Designing a nanobody against the putative transcriptional regulator uxt from Pulicidae

Target sequence: MASETKEKVAACEIYINDVLRESLKAIEECLMKVNQEITEYIELKHSLEHIQNEPNGPFKSQMDIGCGFHIQTKVEDVSKVLINIGLDIYLEFTIPEALKFLDNRIKKLTEHTTKLRDKSAKTKAHIKLLLVYIGQMEKF

Starting nanobody, numbered sequentially along the chain: QVQLVESGGGLVQAGGSLRLSCAASGSTSGIIAMGWYRQAPGKQRELVAAIWSDGWTYYADSVKGRFTLSRDNAKNTVYLQMNSLKPEDTAVYYCNVWPSNDYWGQGTQVTVSS

Backbone model:
């Protein structure tokens, strides 16, 4: 009985450390990377929304024809963005296209974080289950 | 594969009682422990009670003396009798088994009104 109890405790400790904690570490590392990517996309989205809302549309006054045309041309030249869509692959988007892409991408990544957080909670729950058992078995 | 079905949740007044059931089906021969967890909105999932194959039971301090866990091995079912319920017991209650490969039930809502 005592040696069988020691074997059960050792097996639980090995499982906690080699399986559950390693899985938890991998999940948390993935969460950190996905949350960072979400943050970067949100920041890009806010920047693009700011650019889209700038009152820098074409000038229509007589005095603005030459200078206004130059200003309008610069805005159109910088009205497209390159977005890393993964694996260092960049695609060119107009501002409206970029906002739509970012909304969809943020949504997908957020759904992924929800699944990862659920899996993390389940892993922590199993660690707790085994820890309370070990604590009982180690009472003297 | 193990499938878990929780039932018995509902709305009850403070001081009342509920009995939750967790029925396990499928490949149940390797189950060593069965447990109840709960998760209130905005809180982490916490272990409430568990029973191991050697008969040892665990209860969280917040539920000791009010909740009783029992097992019907013939039905592969674990029951959680919850007495003297408090509004703080309001949560979704989940059943789980160990060794785990994500054998979680869908949960059953318990709401305790004051």
């Amino acid at each position: 009985m005592a040696s069988e109890t020691k074997e059960k405790v050792a097996a639980c400790e090995i499982y906690i450390n080699d399986v559950l904690r390693e899985s938890l570490k991998a999940i948390e590392e993935c969460l950190m990377k996905v949350n960072q990517e979400i943050t970067e996309y949100i920041e890009l989205k806010h920047s693009l929304e700011h650019i889209q809302n700038e009152p820098n549309g074409p000038f229509k006054s007589q005095m603005d024809i030459g200078c206004g045309f130059h200003i309008q041309t610069k805005v159109e030249d910088v009205s497209k963005v390159l977005i890393n869509i993964g694996l260092d692959i960049y695609l060119e988007f107009t501002i409206p296209e970029a906002l739509k892409f970012l909304d969809n991408r943020i949504k997908k990544l957020t759904e992924h974080t929800t699944k990862l957080r659920d899996k993390s909670a389940k892993t922590k729950a199993h660690i707790k289950l085994l820890l309370v058992y070990i604590g009982q078995m180690e009472k003297f | 594969q193990v499938q878990l079905v929780e039932s018995g949740g509902g709305l009850v007044q403070a001081g009342g009682s509920l009995r939750l059931s967790c029925a396990a089906s499928g490949s149940t021969s390797g189950i060593i422990a069965m447990g109840w967890y709960r998760q209130a909105p905005g809180k982490q999932r916490e272990l409430v009670a568990a029973i191991w194959s050697d008969g040892w039971t665990y209860y969280a301090d917040s539920v000791k003396g009010r909740f009783t866990l029992s097992r019907d091995n013939a039905k592969n079912t674990v029951y959680l009798q919850m007495n003297s319920l408090k509004p703080e017991d309001t949560a979704v209650y989940y059943c789980n088994v160990w060794p785990s490969n994500d054998y979680w039930g869908q949960g059953t809502q318990v709401t305790v009104s004051s």

All structures and outcomes here are computed predictions, with no experimental check.

The first variant changes N to S at position 96 and V to T at position 97, both in the nanobody's CDR3. Predicted binding is weaker. N96 hydrogen-bonds to the target's H126, while V97 has no consistent contact. The shorter serine may not reach the histidine, but the variant has no reliable pose to confirm this.

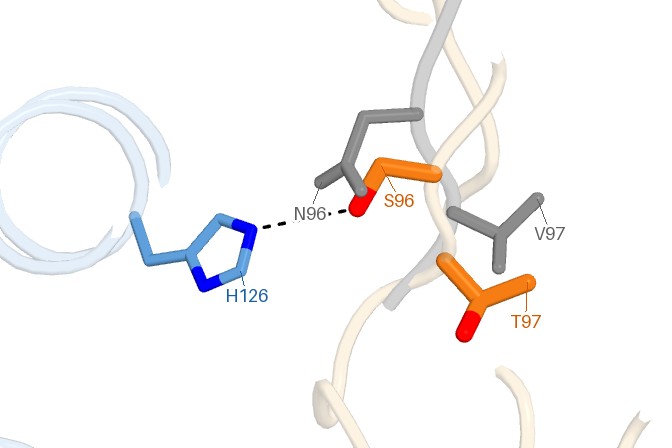
N96S and V97T near target H126, with old side chains gray, new ones orange and target residues blue. Each close-up shows one of several predicted models, with close polar atoms joined by dashes; the text follows the consensus of the predictions, so the two can differ.

Further along CDR3, S to R at position 100 and D to P at position 102 are expected to hurt. S100 rests against target H126 and hydrogen-bonds to it, and D102 grazes K122. The new placement is uncertain, but arginine may be unwelcome near the target's lysines, and proline may constrain the loop.

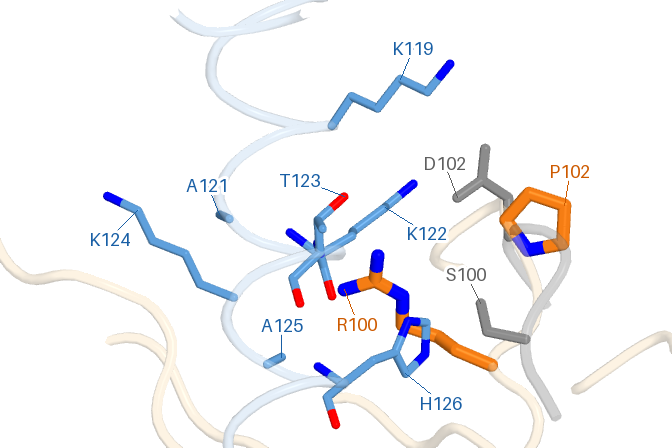
S100R and D102P laid onto the earlier pose, near target K122 and H126.

The next variant pairs W to Y at position 52 and Y to F at position 58, in CDR2, with N to L at position 96. It underperforms in silico. W52 spans target L129, V132 and Y133, and Y58 touches V132. A smaller ring at 52 might cover less of this hydrophobic patch, though no dependable pose emerges.

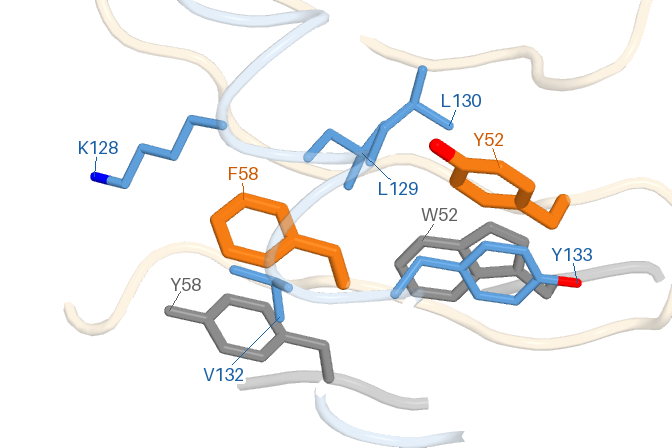
W52Y and Y58F beside target L129, V132 and Y133.

With W to F at position 56 in CDR2, N to L at position 96 and W to F at position 98 in CDR3, the nanobody is predicted to bind better. F56 keeps the tryptophan's contacts with target V132, Y133 and Q136. L96 trades a hydrogen bond for packing against A125 and H126, and F98 adds H126 to the existing contacts with Y15, L129 and L130. The backbone of nanobody V97 now hydrogen-bonds to H126, while framework W104 loses touch with it. CDR3 may fit more snugly, but the credit cannot be divided. All three substitutions are carried forward.

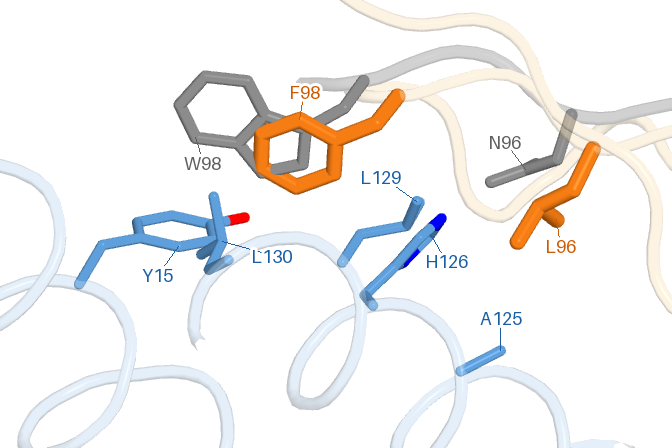
W98F and N96L among target Y15, A125, H126, L129 and L130.

Changing Y to E at position 58 makes predicted binding much weaker than in the best design so far. The variant cannot be placed reliably, but glutamate would put a charge where a ring lay against the target's nonpolar V132.

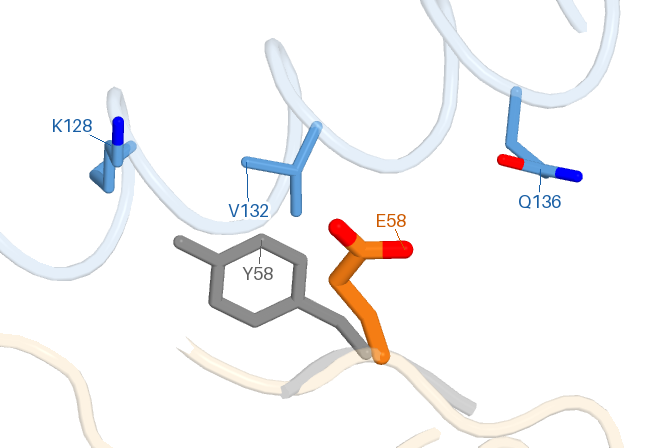
Y58E laid onto the earlier pose, near target K128, V132 and Q136.

L to I at position 96, together with F to V at position 98, is expected to hurt badly. The original pair covers target Y15, A125, H126, L129 and L130. The new contacts are unresolved, but both replacements branch close to the backbone and valine is much smaller, so hydrophobicity without the matching shape may not suffice.

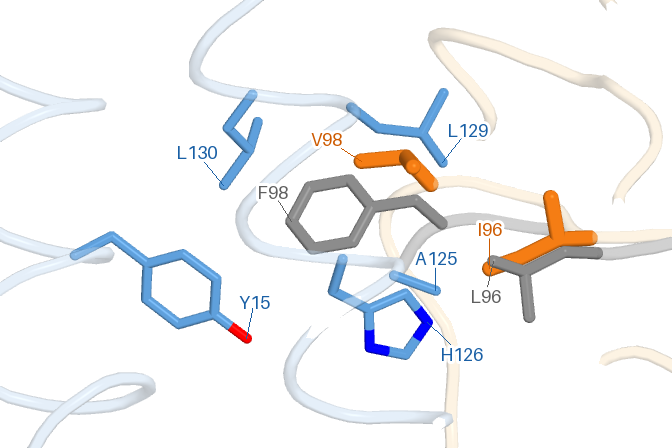
F98V and L96I near target Y15, A125, H126, L129 and L130.

Another CDR3 variant has L to F at position 96, F to Y at position 98 and N to S at position 101. It is predicted to bind worse. N101 only brushes target K122 and H126, whereas the other two sit firmly against H126. Their larger replacements could crowd it, though there is no trustworthy pose to inspect.

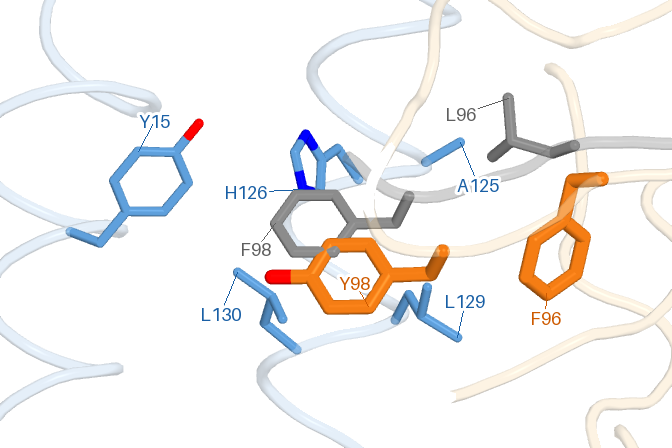
F98Y and L96F around target H126, with Y15 and L129 nearby.

In CDR2, D to F at position 54 underperforms by a wide margin in silico. D54 forms a salt bridge with target K8 and both touches and hydrogen-bonds to Y133. Phenylalanine can make neither polar interaction, a likely explanation even though its position is unclear.

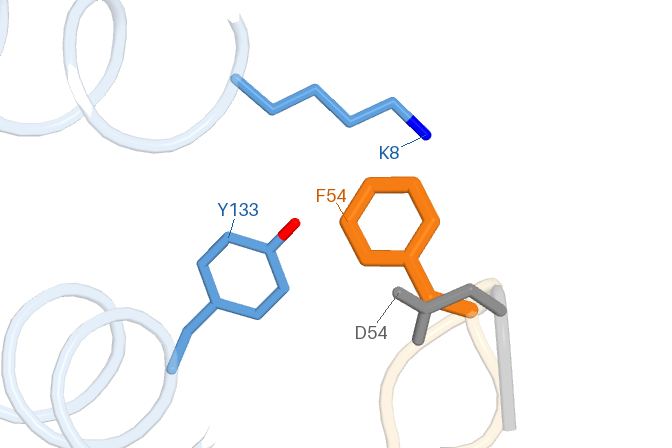
D54F beside target K8 and Y133.

Next come F to H at position 98 and Y to H at position 103, both in CDR3, and predicted binding is stronger. H98 still lies against target Y15, H126 and L130. It gives up L129 but hydrogen-bonds to H126, as the bond from the nanobody's V97 backbone disappears. Nanobody W52 also gains contact with target C12, and P99 with Y15. A ring that both packs and hydrogen-bonds plausibly suits this partly polar spot. Position 103 has no persistent contact before or after, though an indirect effect is possible. Both histidines join the best design so far.

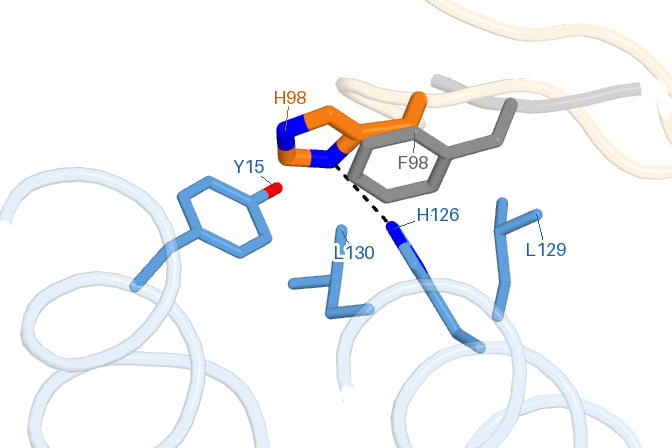
F98H among target Y15, H126, L129 and L130.

A to V at position 33, in CDR1, is expected to hurt considerably. The alanine only skims target L129, and the variant has no convincing pose. There may be no room here for two extra methyl groups.

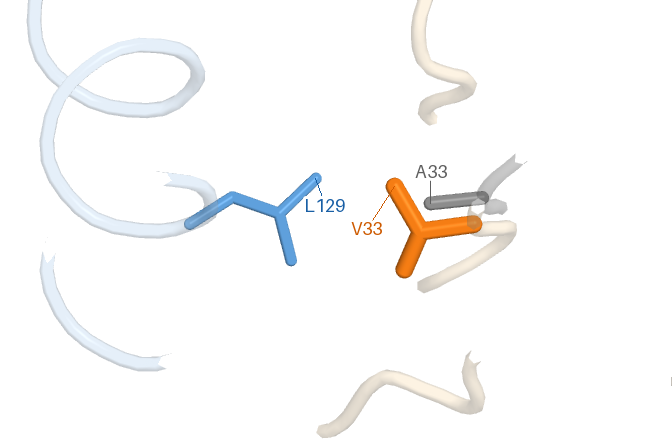
A33V next to target L129.

On its own, L to F at position 96 makes predicted binding far weaker. Leucine fits against target A125, H126 and L129, while phenylalanine keeps only L129. The rigid ring seems unable to settle into the same space.

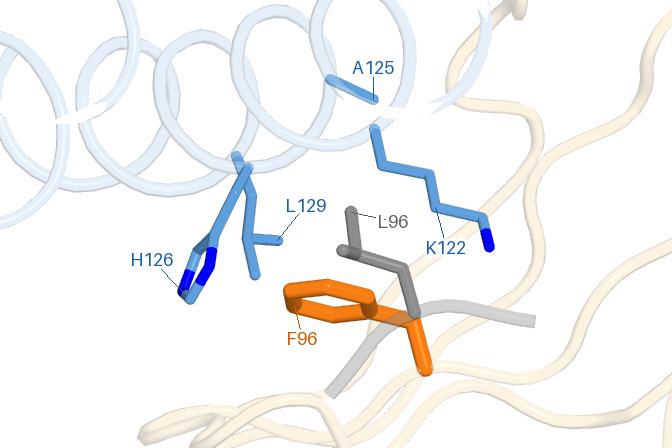
L96F near target K122, A125, H126 and L129.

Combining Y to F at position 58 with L to F at position 96 also underperforms heavily in silico. These positions had met target V132 and the A125, H126 and L129 patch, respectively, and the new pose is uncertain. The substitution at 96 could explain the result alone, so little is learned about the hydroxyl of Y58.

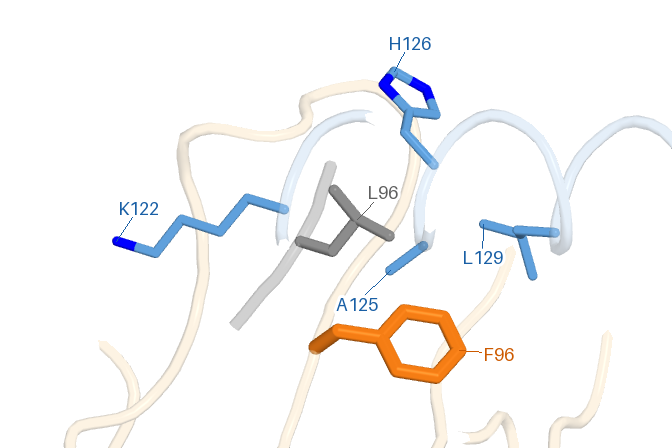
L96F in the double variant, near target K122, A125, H126 and L129.

With H to W at position 98, restoring the starting residue, the nanobody is predicted to bind much worse. Tryptophan still touches target Y15, H126 and L130, but the hydrogen bond to H126 is gone, as are the contacts from nanobody W52 to C12 and P99 to Y15. This suggests that the compact histidine both supplies a useful bond and lets its neighbors approach.

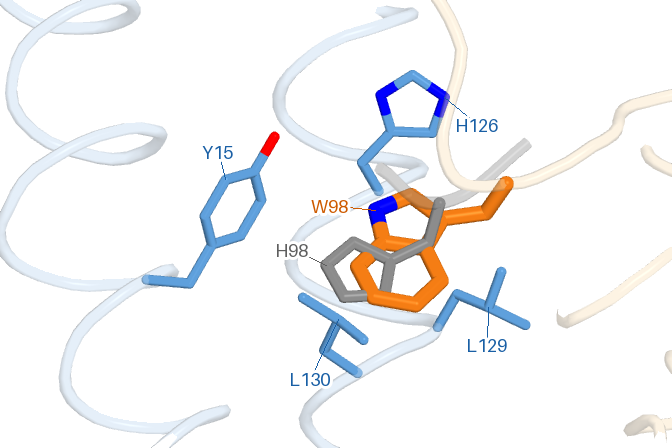
H98W among target Y15, H126, L129 and L130.

In CDR2, A to W at position 50 and W to L at position 52 make predicted binding much weaker. A50 just reaches target L129, while W52 covers C12, L129, L130 and Y133. Crowding at 50 or lost coverage at 52 could be responsible, and no reliable pose distinguishes them.

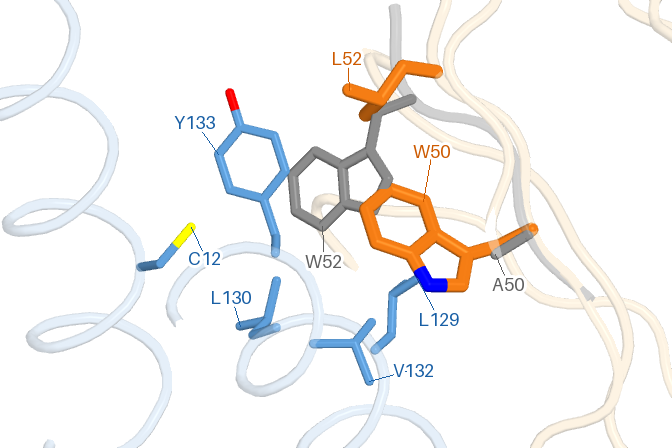
W52L and A50W laid onto the earlier pose, near target C12, L129, L130 and Y133.

F to W at position 56, another return to a starting residue, outperforms the best design so far in silico. Both rings touch target V132, Y133 and Q136, so the contacts alone do not explain it, though the broader ring may cover them more fully. The earlier gain may have come despite F56. The tryptophan is kept.

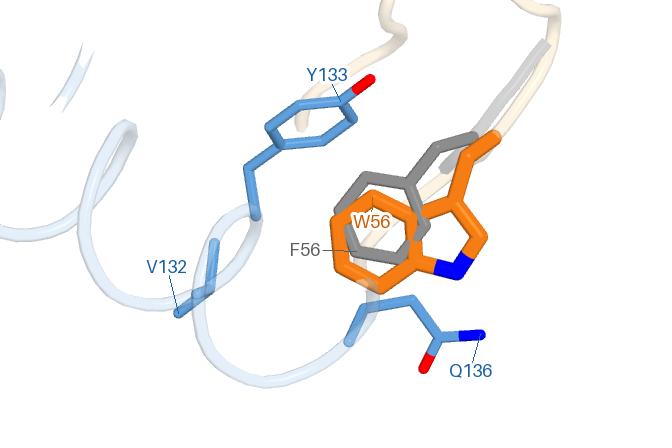
F56W against target V132, Y133 and Q136.

Y to W at position 58 and S to D at position 100 leave predicted binding about the same. W58 holds on to target V132 and adds K128. D100 loses the serine's hydrogen bond, by now made to K122, and only grazes Y15, K122 and H126. Nanobody W52 also loses C12, and W104 loses K122. Gains and losses may cancel, and neither substitution is kept.

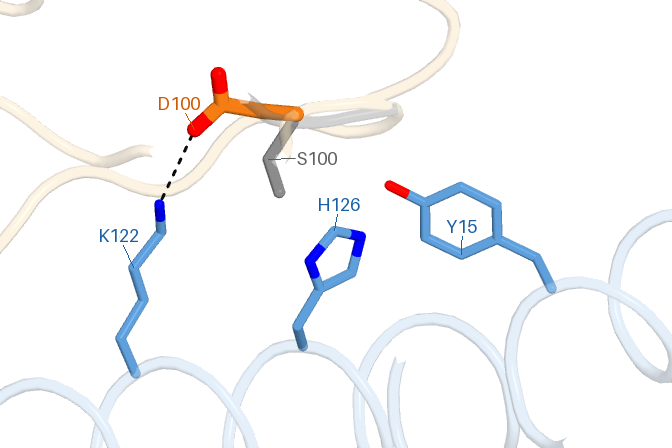
S100D near target Y15, K122 and H126.

W to R at position 52, Y to L at position 58 and V to T at position 97 are together expected to hurt severely. The variant has no dependable pose. It removes rings from the target surface around L129, V132 and Y133, and arginine brings charge to a largely hydrophobic patch. That seems a likelier cause than the change at V97, which hardly meets target H126.

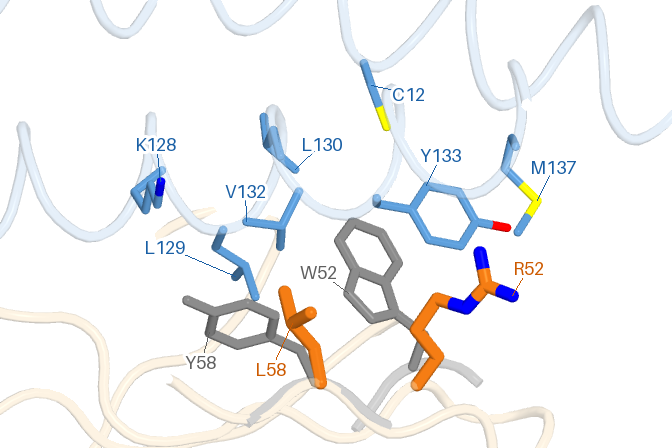
W52R and Y58L laid onto the earlier pose, near target C12, L129, V132 and Y133.

The best design overall has N to L at position 96, W to H at position 98 and Y to H at position 103. It is predicted to bind far better than the start, with moderate confidence in the modelled interface.

Its sequence is: QVQLVESGGGLVQAGGSLRLSCAASGSTSGIIAMGWYRQAPGKQRELVAAIWSDGWTYYADSVKGRFTLSRDNAKNTVYLQMNSLKPEDTAVYYCLVHPSNDHWGQGTQVTVSS

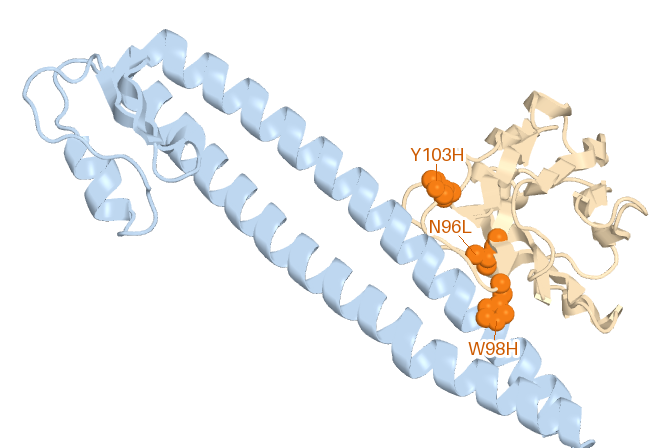
The final complex, with the target pale blue, the nanobody pale orange and side chains that differ from the start as orange spheres.

The predictions favor a nanobody that covers the target's helical face from K119 to Q136 and reaches across to C12 and Y15. In CDR3, they favor leucine at 96 against target A125, H126 and L129, and histidine at 98 to pack and hydrogen-bond to H126. In CDR2, they favor tryptophans at 52 and 56 around target Y133, aspartate at 54 to hydrogen-bond to it, and an aromatic ring at 58 over V132, although 52 is only ever changed alongside other positions. Framework Y37, R45, L47 and W104 also line the interface but are never varied.

Extra bulk at nanobody position 33, phenylalanine at 54 or 96, glutamate at 58 and tryptophan at 98 are each predicted to weaken binding sharply. This target appears to suit broad rings from CDR2 and more compact, closely fitted side chains around its H126.